Ribonuclease H cleaves the RNA strand of RNA–DNA hybrids. The target here was the enzyme from Actinotignum urinale, possibly represented by only one of its domains, and the starting design was a 66-residue minibinder.

Target sequence: MAQKDDTPFGFQPTLDIFSQDTPQVPQSSQHDIFSTTAAASTPQNFSQYEQNTQPAHAHASPINATTGQLAHSIGGAFTGYDIVVATDGACKGNPGPGGWAWVNQLTGEYASGGSKYTTNNIMELTALINALETLDKRGRMLIRADSQYVINIVTKWARGWKAKGWKTASKKPVANKELVERLMAAYDARTGVTEFEWVRGHSGDAGNEFVDKQAVRESNKF

Starting binder sequence: MDNREEIDALIEEAMRRIKRGGGKVSPEDIAAFDEVMMDFYQSEDLGDDELARFKRRLARLLAKLQ

The two are predicted to dock like this:
């Protein structure tokens, strides 16, 4: 048995970044004020990821009365779903300082984080990766995003890219391959039905507006 | 409306037409649209000339997608 076998970092939760969140202490704690309660999310084992760049300082906002009030204001009629999560990424230059966020519109649970030097696509990927690695893997989930990039990766492109050696139809290398692989691992780990809804950004959708503001707020920390 | 928002709207319209076509859209036209989406959304920092080229590619595809 040559390598460590079948514990590549991708399928043991401790390898992902999950930012399965732990109590993160960002330099700004606005979100701590917003959410004042125990986390519903699974704690993260970050022993090896503290040395990385700061790609995602996730805040977990546990379910409580404050997040319940958020859920009331941003929740809609999402019949038949157990989880409805909006995701967004933002970047003040591309590349440049960026932020990401997601919110479960049904509970008000949310997370956000940022990076000093990133791209919009990386932040969009990171938001969804964090949501999928953090939220319950069971239950019917609706993912709501304004990123055609992320939605098409999961629903159409990634499987073909993998089958063709991670090249586009034009034979160009696929951008962000490692994040795409991690995203697909997190997506494939879900046992509940998982569906996507594209929402137009900046169009008054309450969940999208919330995560946009959080992602922008995170980008402004840099 | 900036040029990226306009291209997003054109992509959305193309997606609606492909769905509405219900199999009448040729596989070649679907593949060409998919390639435009891959090229566009993987590009992070497009200048006005590149955006104009994407708009022209989309206009040609939309003309084929009734």
């Amino acid at each position: 048995m040559a390598q460590k076998d079948d514990t590549p970092f991708g399928f043991q939760p401790t390898l992902d970044i999950f930012s399965q969140d732990t109590p993160q202490v960002p330099q700004s704690s606005q979100h701590d004020i917003f959410s004042t309660t125990a986390a519903a999310s699974t704690p993260q084992n970050f022993s090896q990821y503290e040395q990385n760049t700061q790609p995602a300082h996730a805040h977990a906002s546990p379910i409580n009365a404050t997040t319940g009030q958020l859920a009331h204001s941003i929740g809609g009629a999402f019949t038949g779903y157990d989880i409805v999560v909006a995701t967004d990424g933002a970047c003040k230059g591309n590349p440049g300082p960026g932020g990401w966020a997601w919110v479960n519109q049904l509970t008000g649970e949310y997370a956000s984080g940022g990076s000093k030097y990133t791209t919009n696509n990386i932040m969009e990927l990171t938001a969804l990766i964090n949501a999928l690695e953090t939220l319950d893997k069971r239950g019917r989930m609706l993912i709501r995003a304004d990123s055609q990039y992320v939605i098409n990766i999961v629903t159409k492109w990634a499987r073909g890219w993998k089958a063709k050696g991670w090249k586009t139809a034009s034979k160009k290398p696929v951008a962000n391959k490692e994040l795409v692989e991690r995203l697909m691992a997190a997506y494939d780990a879900r046992t509940g039905v998982t569906e996507f809804e594209w929402v137009r950004g900046h169009s008054g959708d309450a969940g999208n507006e919330f995560v946009d503001k959080q992602a922008v707020r995170e980008s402004n920390k840099f | 409306m900036d040029n990226r928002e306009e291209i997003d709207a054109l992509i959305e319209e193309a997606m609606r037409r492909i769905k509405r076509g219900g199999g009448k859209v040729s596989p070649e036209d679907i593949a060409a649209f998919d390639e435009v989406m891959m090229d566009f959304y993987q590009s992070e920092d497009l200048g006005d000339d590149e955006l104009a080229r994407f708009k022209r590619r989309l206009a040609r595809l939309l003309a084929k997608l009734q």

The site on the target comprised a helical surface bearing Gln148, Tyr149, Lys156, Trp157 and Trp161, and a loop running from Lys167 to Ala175. It was flanked by a polar patch of Asn94, Thr119, Asn120 and Asn121, and by Trp198 and Arg200. Binding was never measured, and all structures and outcomes described here were computed predictions. Each step was made on, and compared with, the best design up to that point, termed the parent.

## Step 1: Glu12Gly and Glu44His

In predicted binding, the variant carrying Glu12Gly and Glu44His was essentially unchanged. In the binder's first helix, Glu12 had packed against target Trp198 and formed a salt bridge with Arg200, whereas glycine made no stable contact. Glu44, in the loop after the second helix, had hydrogen-bonded to target Asn94, Thr119 and Asn121, while histidine only grazed Ala175. The variant docked differently, which may explain why these losses cost so little. The starting design remained the parent.

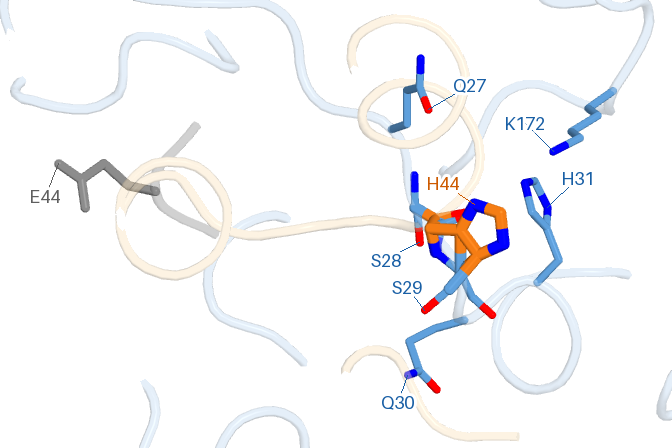
Glu44His near target Gln27 to His31 and Lys172, with the old binder laid onto the new pose, the old side chain in gray, the new one in orange and target residues in blue. Throughout, dashed lines are the polar contacts of just the one model drawn; only those that persist from model to model count as bonds in the text.

## Step 2: Met38Glu

Once Met38Glu was introduced, the design became a tighter binder in the prediction. Met38, in the second helix, had rested against target Trp157, Trp161 and Thr168. In a new pose, glutamate still packed on both tryptophans and added hydrogen bonds to Trp161 and the backbone of Ala169. The gain plausibly arose because its methylene groups could lie against the rings while its carboxylate accepted hydrogen bonds that methionine had left unused. This variant became the parent.

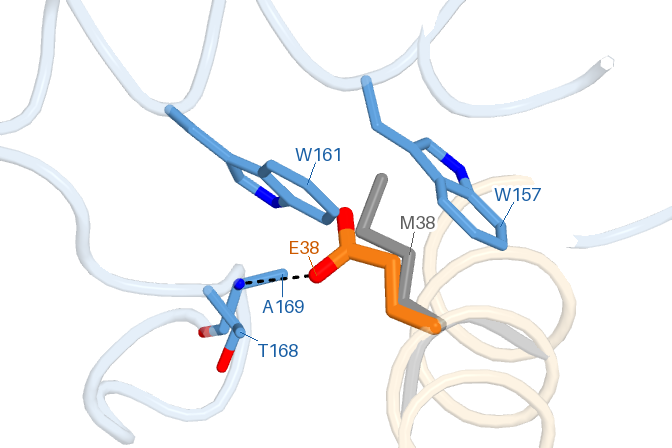
Met38Glu among target Trp157, Trp161, Thr168 and Ala169, with the old binder laid onto the new pose.

## Step 3: Ile11Lys and Asp45His

Ile11Lys and Asp45His, when compared with the parent, produced looser predicted binding. Position 11, in the first helix, made no lasting contact with the target as either residue. In the binder's loop, Asp45 had only brushed target Asn94, whereas histidine hydrogen-bonded to its backbone and packed on Pro95, in a different pose. These added contacts did not explain the decline. Lysine may have disturbed the binder's own packing, or the loop may have needed its aspartate, but the effects could not be separated. Neither substitution was kept.

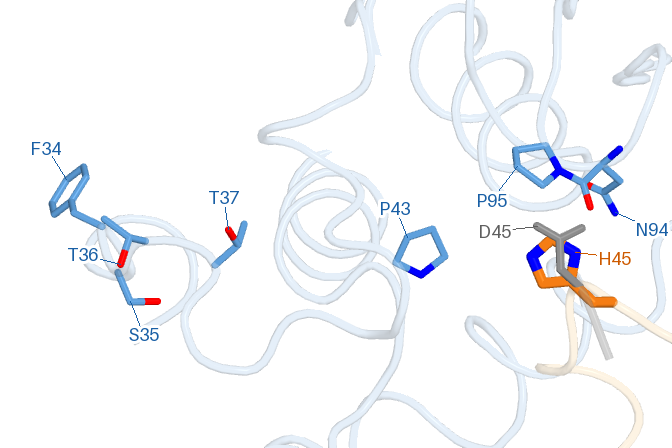
Asp45His with target Asn94, Pro95 and the stretch from Phe34 to Thr37.

## Step 4: Lys19Arg

As modelled, binding of the Lys19Arg variant was about the same. The substitution preserved a positive charge in the first helix, and neither side chain engaged the target consistently. Although the pose differed, the outcome was in keeping with a conservative change outside the interface, and the parent was retained.

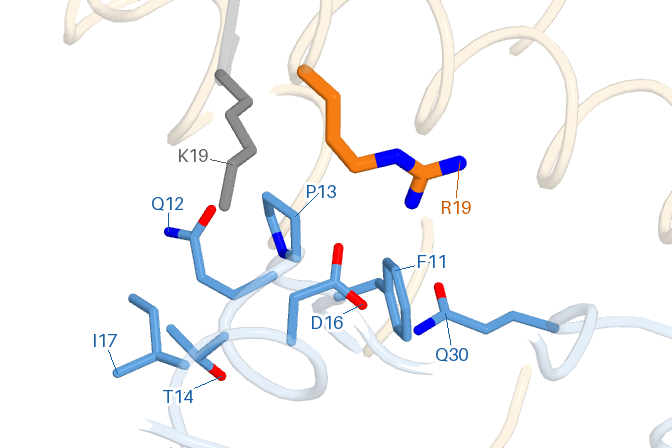
Lys19Arg near target Phe11 to Thr14, Asp16, Ile17 and Gln30.

## Step 5: Glu44Lys

With Glu44Lys in place, the design was predicted to be a far weaker binder. Glu44 had been nested among target Asn94, Thr119 and Asn121, and with lysine no reliable pose emerged. An ammonium group cannot accept hydrogen bonds as a carboxylate does, so it was probably ill suited to this patch. Histidine had been tolerated here in step 1, but only alongside another substitution and in another pose. Lysine was rejected.

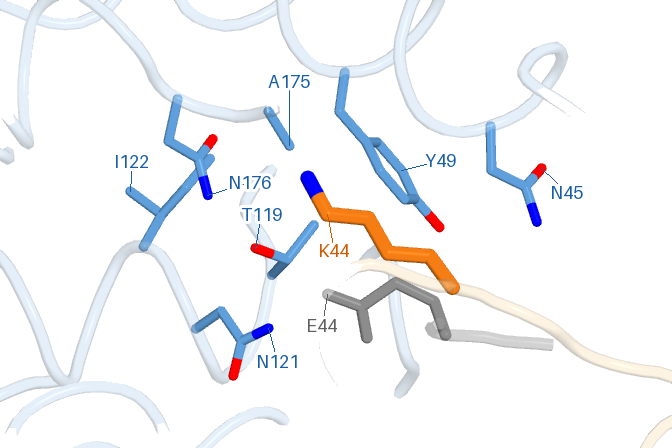
Glu44Lys with target Thr119, Asn121, Ile122, Ala175 and Asn176.

## Step 6: Gln42Asp

Relative to the parent, Gln42Asp gave tighter computed binding. Gln42, at the end of the second helix, had packed on target Tyr149 and Trp161 and hydrogen-bonded to the backbone of Ala175. Aspartate kept a bond to that backbone but, in a changed pose, lay against Thr168, Val174 and Ala175. The shorter, charged side chain appeared to fit the target's loop better than glutamine had fitted the aromatic surface. Gln42Asp was carried forward with Met38Glu.

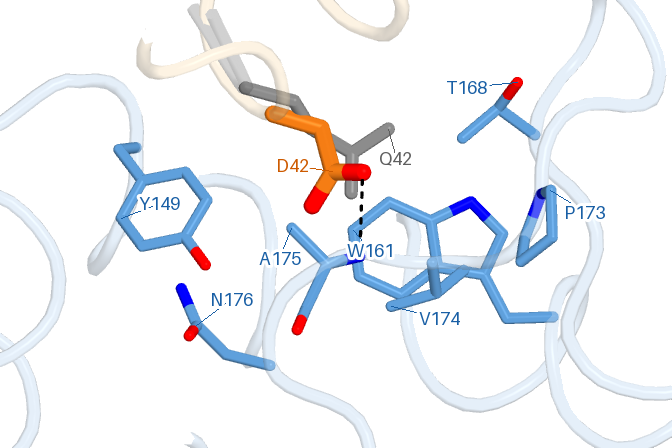
Gln42Asp among target Tyr149, Trp161, Thr168, Val174 and Ala175.

## Step 7: Glu38Pro and Glu44Asp

The variant combining Glu38Pro and Glu44Asp was severely impaired in predicted binding. No dependable pose was obtained. In the parent, Glu38 had hydrogen-bonded to target Trp161 and the Ala169 backbone, and Glu44 to Thr119 and Asn121. Proline removed a carboxylate and was liable to distort the second helix, while aspartate kept the charge at position 44 but shortened its reach. Either could have been responsible, and both were discarded.

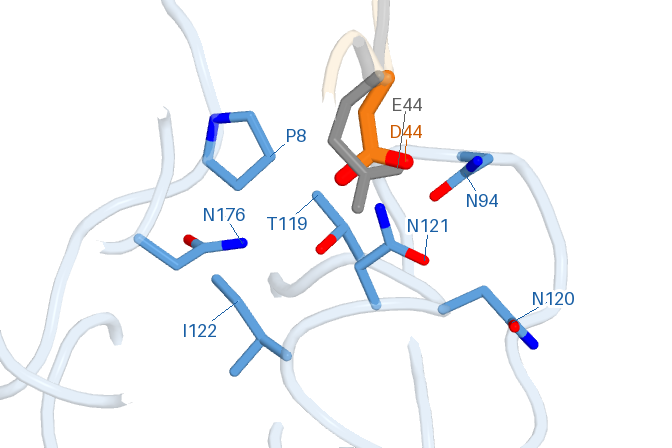
Glu44Asp near target Asn94, Thr119, Asn120 and Asn121, with the variant laid onto the earlier design's pose.

## Step 8: Met15Gln

After Met15Gln, the design was expected to be neither a tighter nor a weaker binder. Met15, in the first helix, had packed against target Gln148, and glutamine hydrogen-bonded to the same residue as the pose shifted. A polar contact thus seemed to be an even trade for a nonpolar one, and methionine was retained.

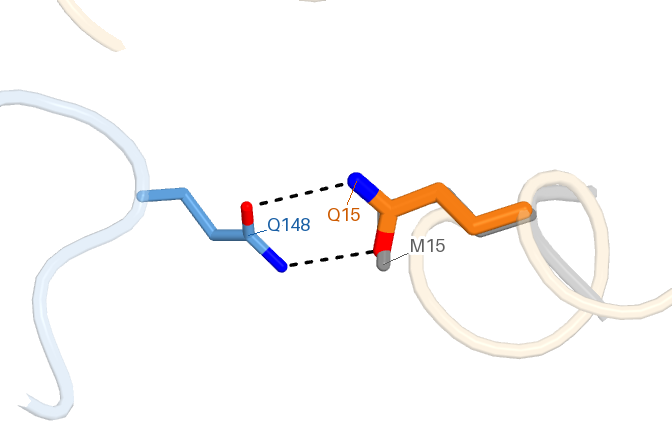
Met15Gln beside target Gln148.

## Step 9: Glu12Asp and Asp42Met

Set against the parent, Glu12Asp and Asp42Met produced much looser predicted binding. Asp12 gave up the salt bridge to target Arg200, instead hydrogen-bonding to Gln148 and packing on Trp198. Met42 contacted target Tyr149, Trp161, Val174 and Ala175 but lacked the hydrogen bond to the Ala175 backbone. As the pose shifted, binder Glu35 also lost its contact with target Ala169, and binder Asp39 its bond to the Ser170 backbone. A looser hold on the target's loop was a plausible cause, although neither substitution was tested alone. The pair was not adopted.

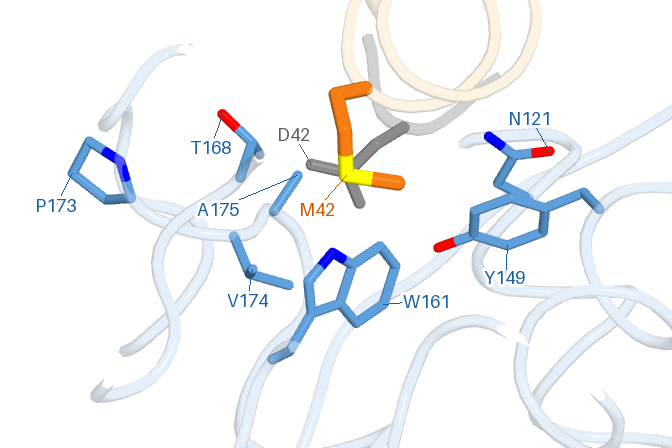
Asp42Met among target Tyr149, Trp161, Thr168, Val174 and Ala175.

## Step 10: Lys19Glu and Ser43Asp

In terms of modelled binding, the variant with Lys19Glu and Ser43Asp was improved. Position 19 still had no persistent partner on the target. Ser43, in the binder's loop, had made only glancing contact with target Asn121 and Lys172, whereas aspartate formed a salt bridge with Lys172. The pose shifted, and binder Glu44 gained a hydrogen bond to the backbone of target Asn120. The salt bridge offered the most direct explanation, but the charge reversal at position 19 might also have contributed. Both substitutions entered the parent.

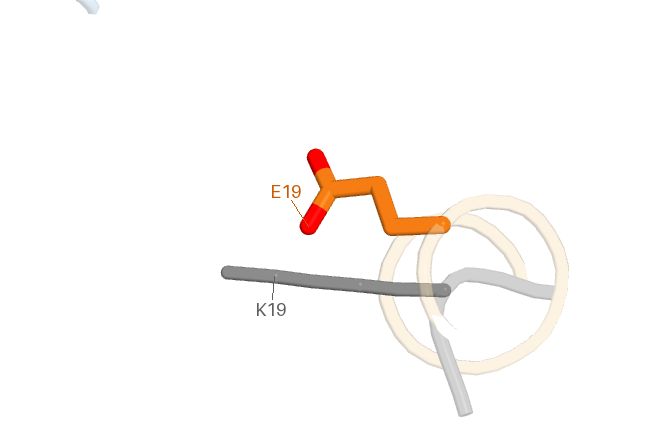
Lys19Glu, with no target residue close enough to be drawn.

## Step 11: Asp45Gly

Once Asp45Gly was introduced, the design became a much weaker binder by prediction. Asp45 had held no stable contact with the target, and glycine merely skimmed Asn94, so direct contacts did not account for the loss. However, the pose shifted and neighbouring Glu44 lost its bond to the backbone of target Asn120. Aspartate may have helped to shape the binder's loop or supplied useful negative charge, either of which would also fit the decline with histidine in step 3. The parent was kept.

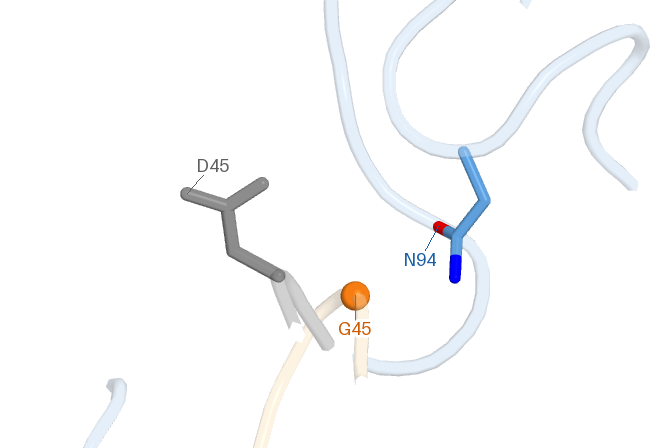
Asp45Gly near target Asn94.

## Step 12: Asp42Pro

Asp42Pro, compared with the parent, resulted in far looser computed binding. The aspartate's contacts with target Thr168, Val174 and Ala175 gave way to packing on Tyr149 and Trp157 and a backbone hydrogen bond to Asn121. In the shifted pose, the backbone of binder Asp39 bonded to target Lys172, and binder Arg16 moved away from the like charge of Arg200. Against this, binder Glu38 left target Ala169 and the Tyr41 backbone lost its bond to Asn121. Like methionine, proline lacked the Ala175 hydrogen bond that glutamine and aspartate shared, and it may also have strained the helix. It was not carried forward.

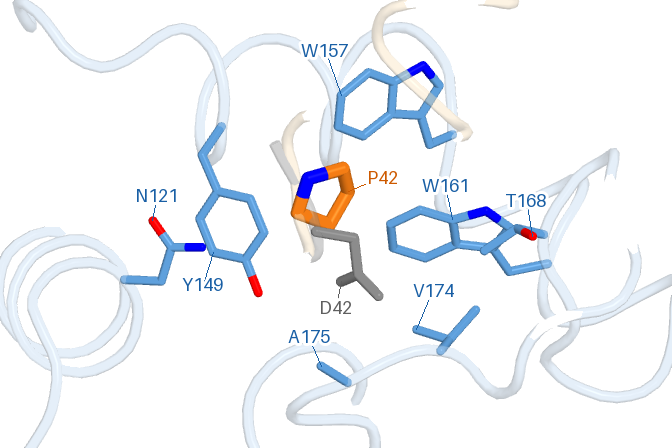
Asp42Pro among target Asn121, Tyr149, Trp157, Val174 and Ala175.

## Step 13: Met15Gln

Predicted binding was largely unchanged when Met15Gln was tried again, now on the parent from step 10. Packing against target Gln148 was once more replaced by a hydrogen bond, with a shift in pose. The two kinds of contact again appeared interchangeable, and the parent stood.

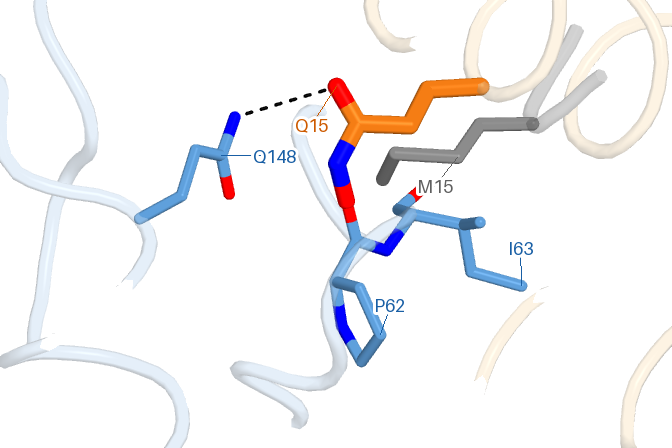
Met15Gln with target Gln148, Pro62 and Ile63.

## Step 14: Met15Gln and Glu35Asp

With Met15Gln and Glu35Asp together, the modelled design bound neither more tightly nor more weakly. The pose shifted, and Gln15 again hydrogen-bonded to target Gln148. In the second helix, Asp35 packed on target Ala169 just as glutamate had, suggesting that this contact did not need the longer side chain. Neither substitution was retained.

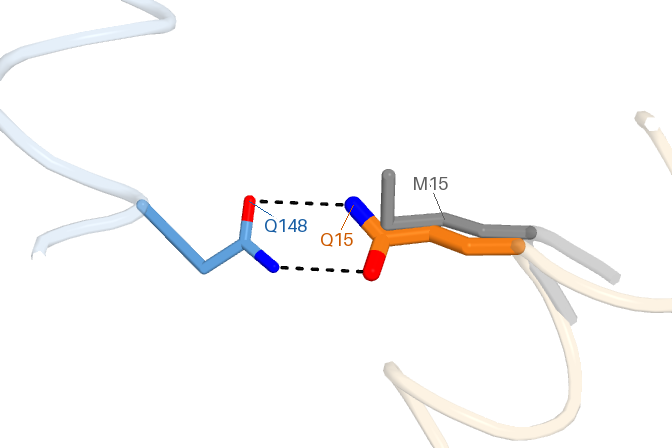
Met15Gln next to target Gln148 in the double variant.

## Step 15: Asp8Lys

Asp8Lys gave predicted binding roughly equivalent to that of the parent. Neither residue at this position in the first helix made sustained contact with the target, which probably explained why the charge reversal was tolerated. Binder Asp34 gained a hydrogen bond to target Trp157 as the pose shifted, without evident benefit, and the substitution was not adopted.

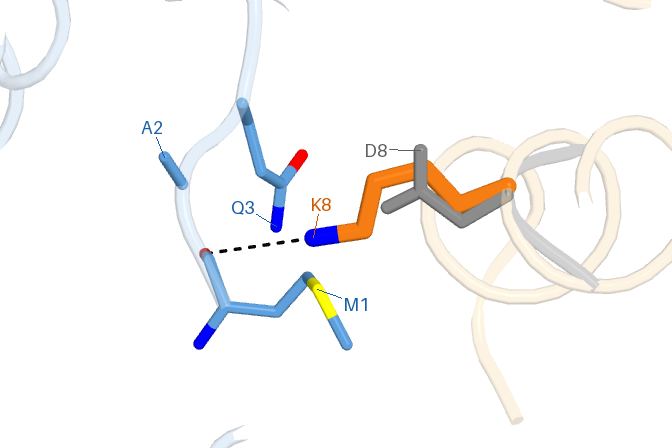
Asp8Lys near target Met1, Ala2 and Gln3, with the old binder laid onto the new pose.

## The resulting design and the target's preferences

The best design came from step 10 and carried Lys19Glu, Met38Glu, Gln42Asp and Ser43Asp. It was predicted to bind far better than the starting design, and its interface was modelled with confidence.

Final binder sequence: MDNREEIDALIEEAMRRIERGGGKVSPEDIAAFDEVMEDFYDDEDLGDDELARFKRRLARLLAKLQ

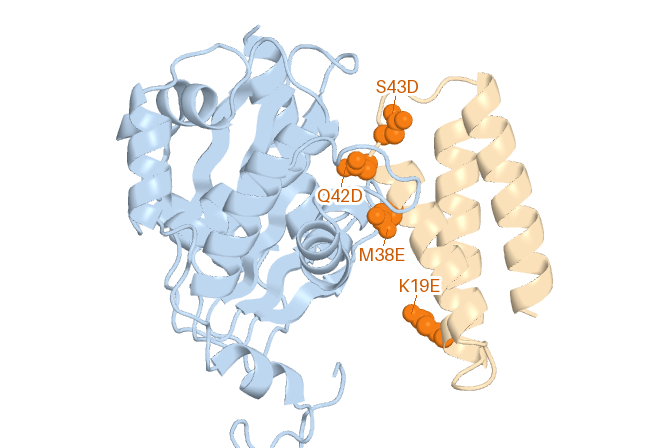
The whole final complex, with the target in pale blue, the binder in pale orange and the side chains that differ from the start as orange spheres.

The predictions favored an interface carried by an acidic second helix and the loop after it. They preferred glutamate at binder position 38, lying on target Trp157 and Trp161 and bonding to Trp161 and the Ala169 backbone, and a short aspartate at 42, bonding to the Ala175 backbone. The favored loop had aspartate at 43 opposite target Lys172, glutamate at 44 in the polar patch around Asn121, and aspartate at 45, apparently in a supporting role.

Around these, binder Met37 and Tyr41 supplied nonpolar packing on target Trp157, with Tyr41 also reaching Gln148 and Tyr149. Binder Asp34 paired with target Lys156, and Asp39 bonded to Thr168 and Ser170, although none of these binder positions was varied. Glu12 paired with target Arg200 but was never tested alone, while positions 8, 15, 19 and 35 accepted the alternatives tried.

The predictions argued most clearly against proline at 42, lysine at 44 and glycine at 45. They also disfavored proline at 38, methionine at 42, aspartate at 44 and histidine at 45, though only in paired substitutions. Overall, they favored carboxylates of suitable reach, placed against the target's hydrogen-bond donors and lysines and presented on an undistorted helix and loop.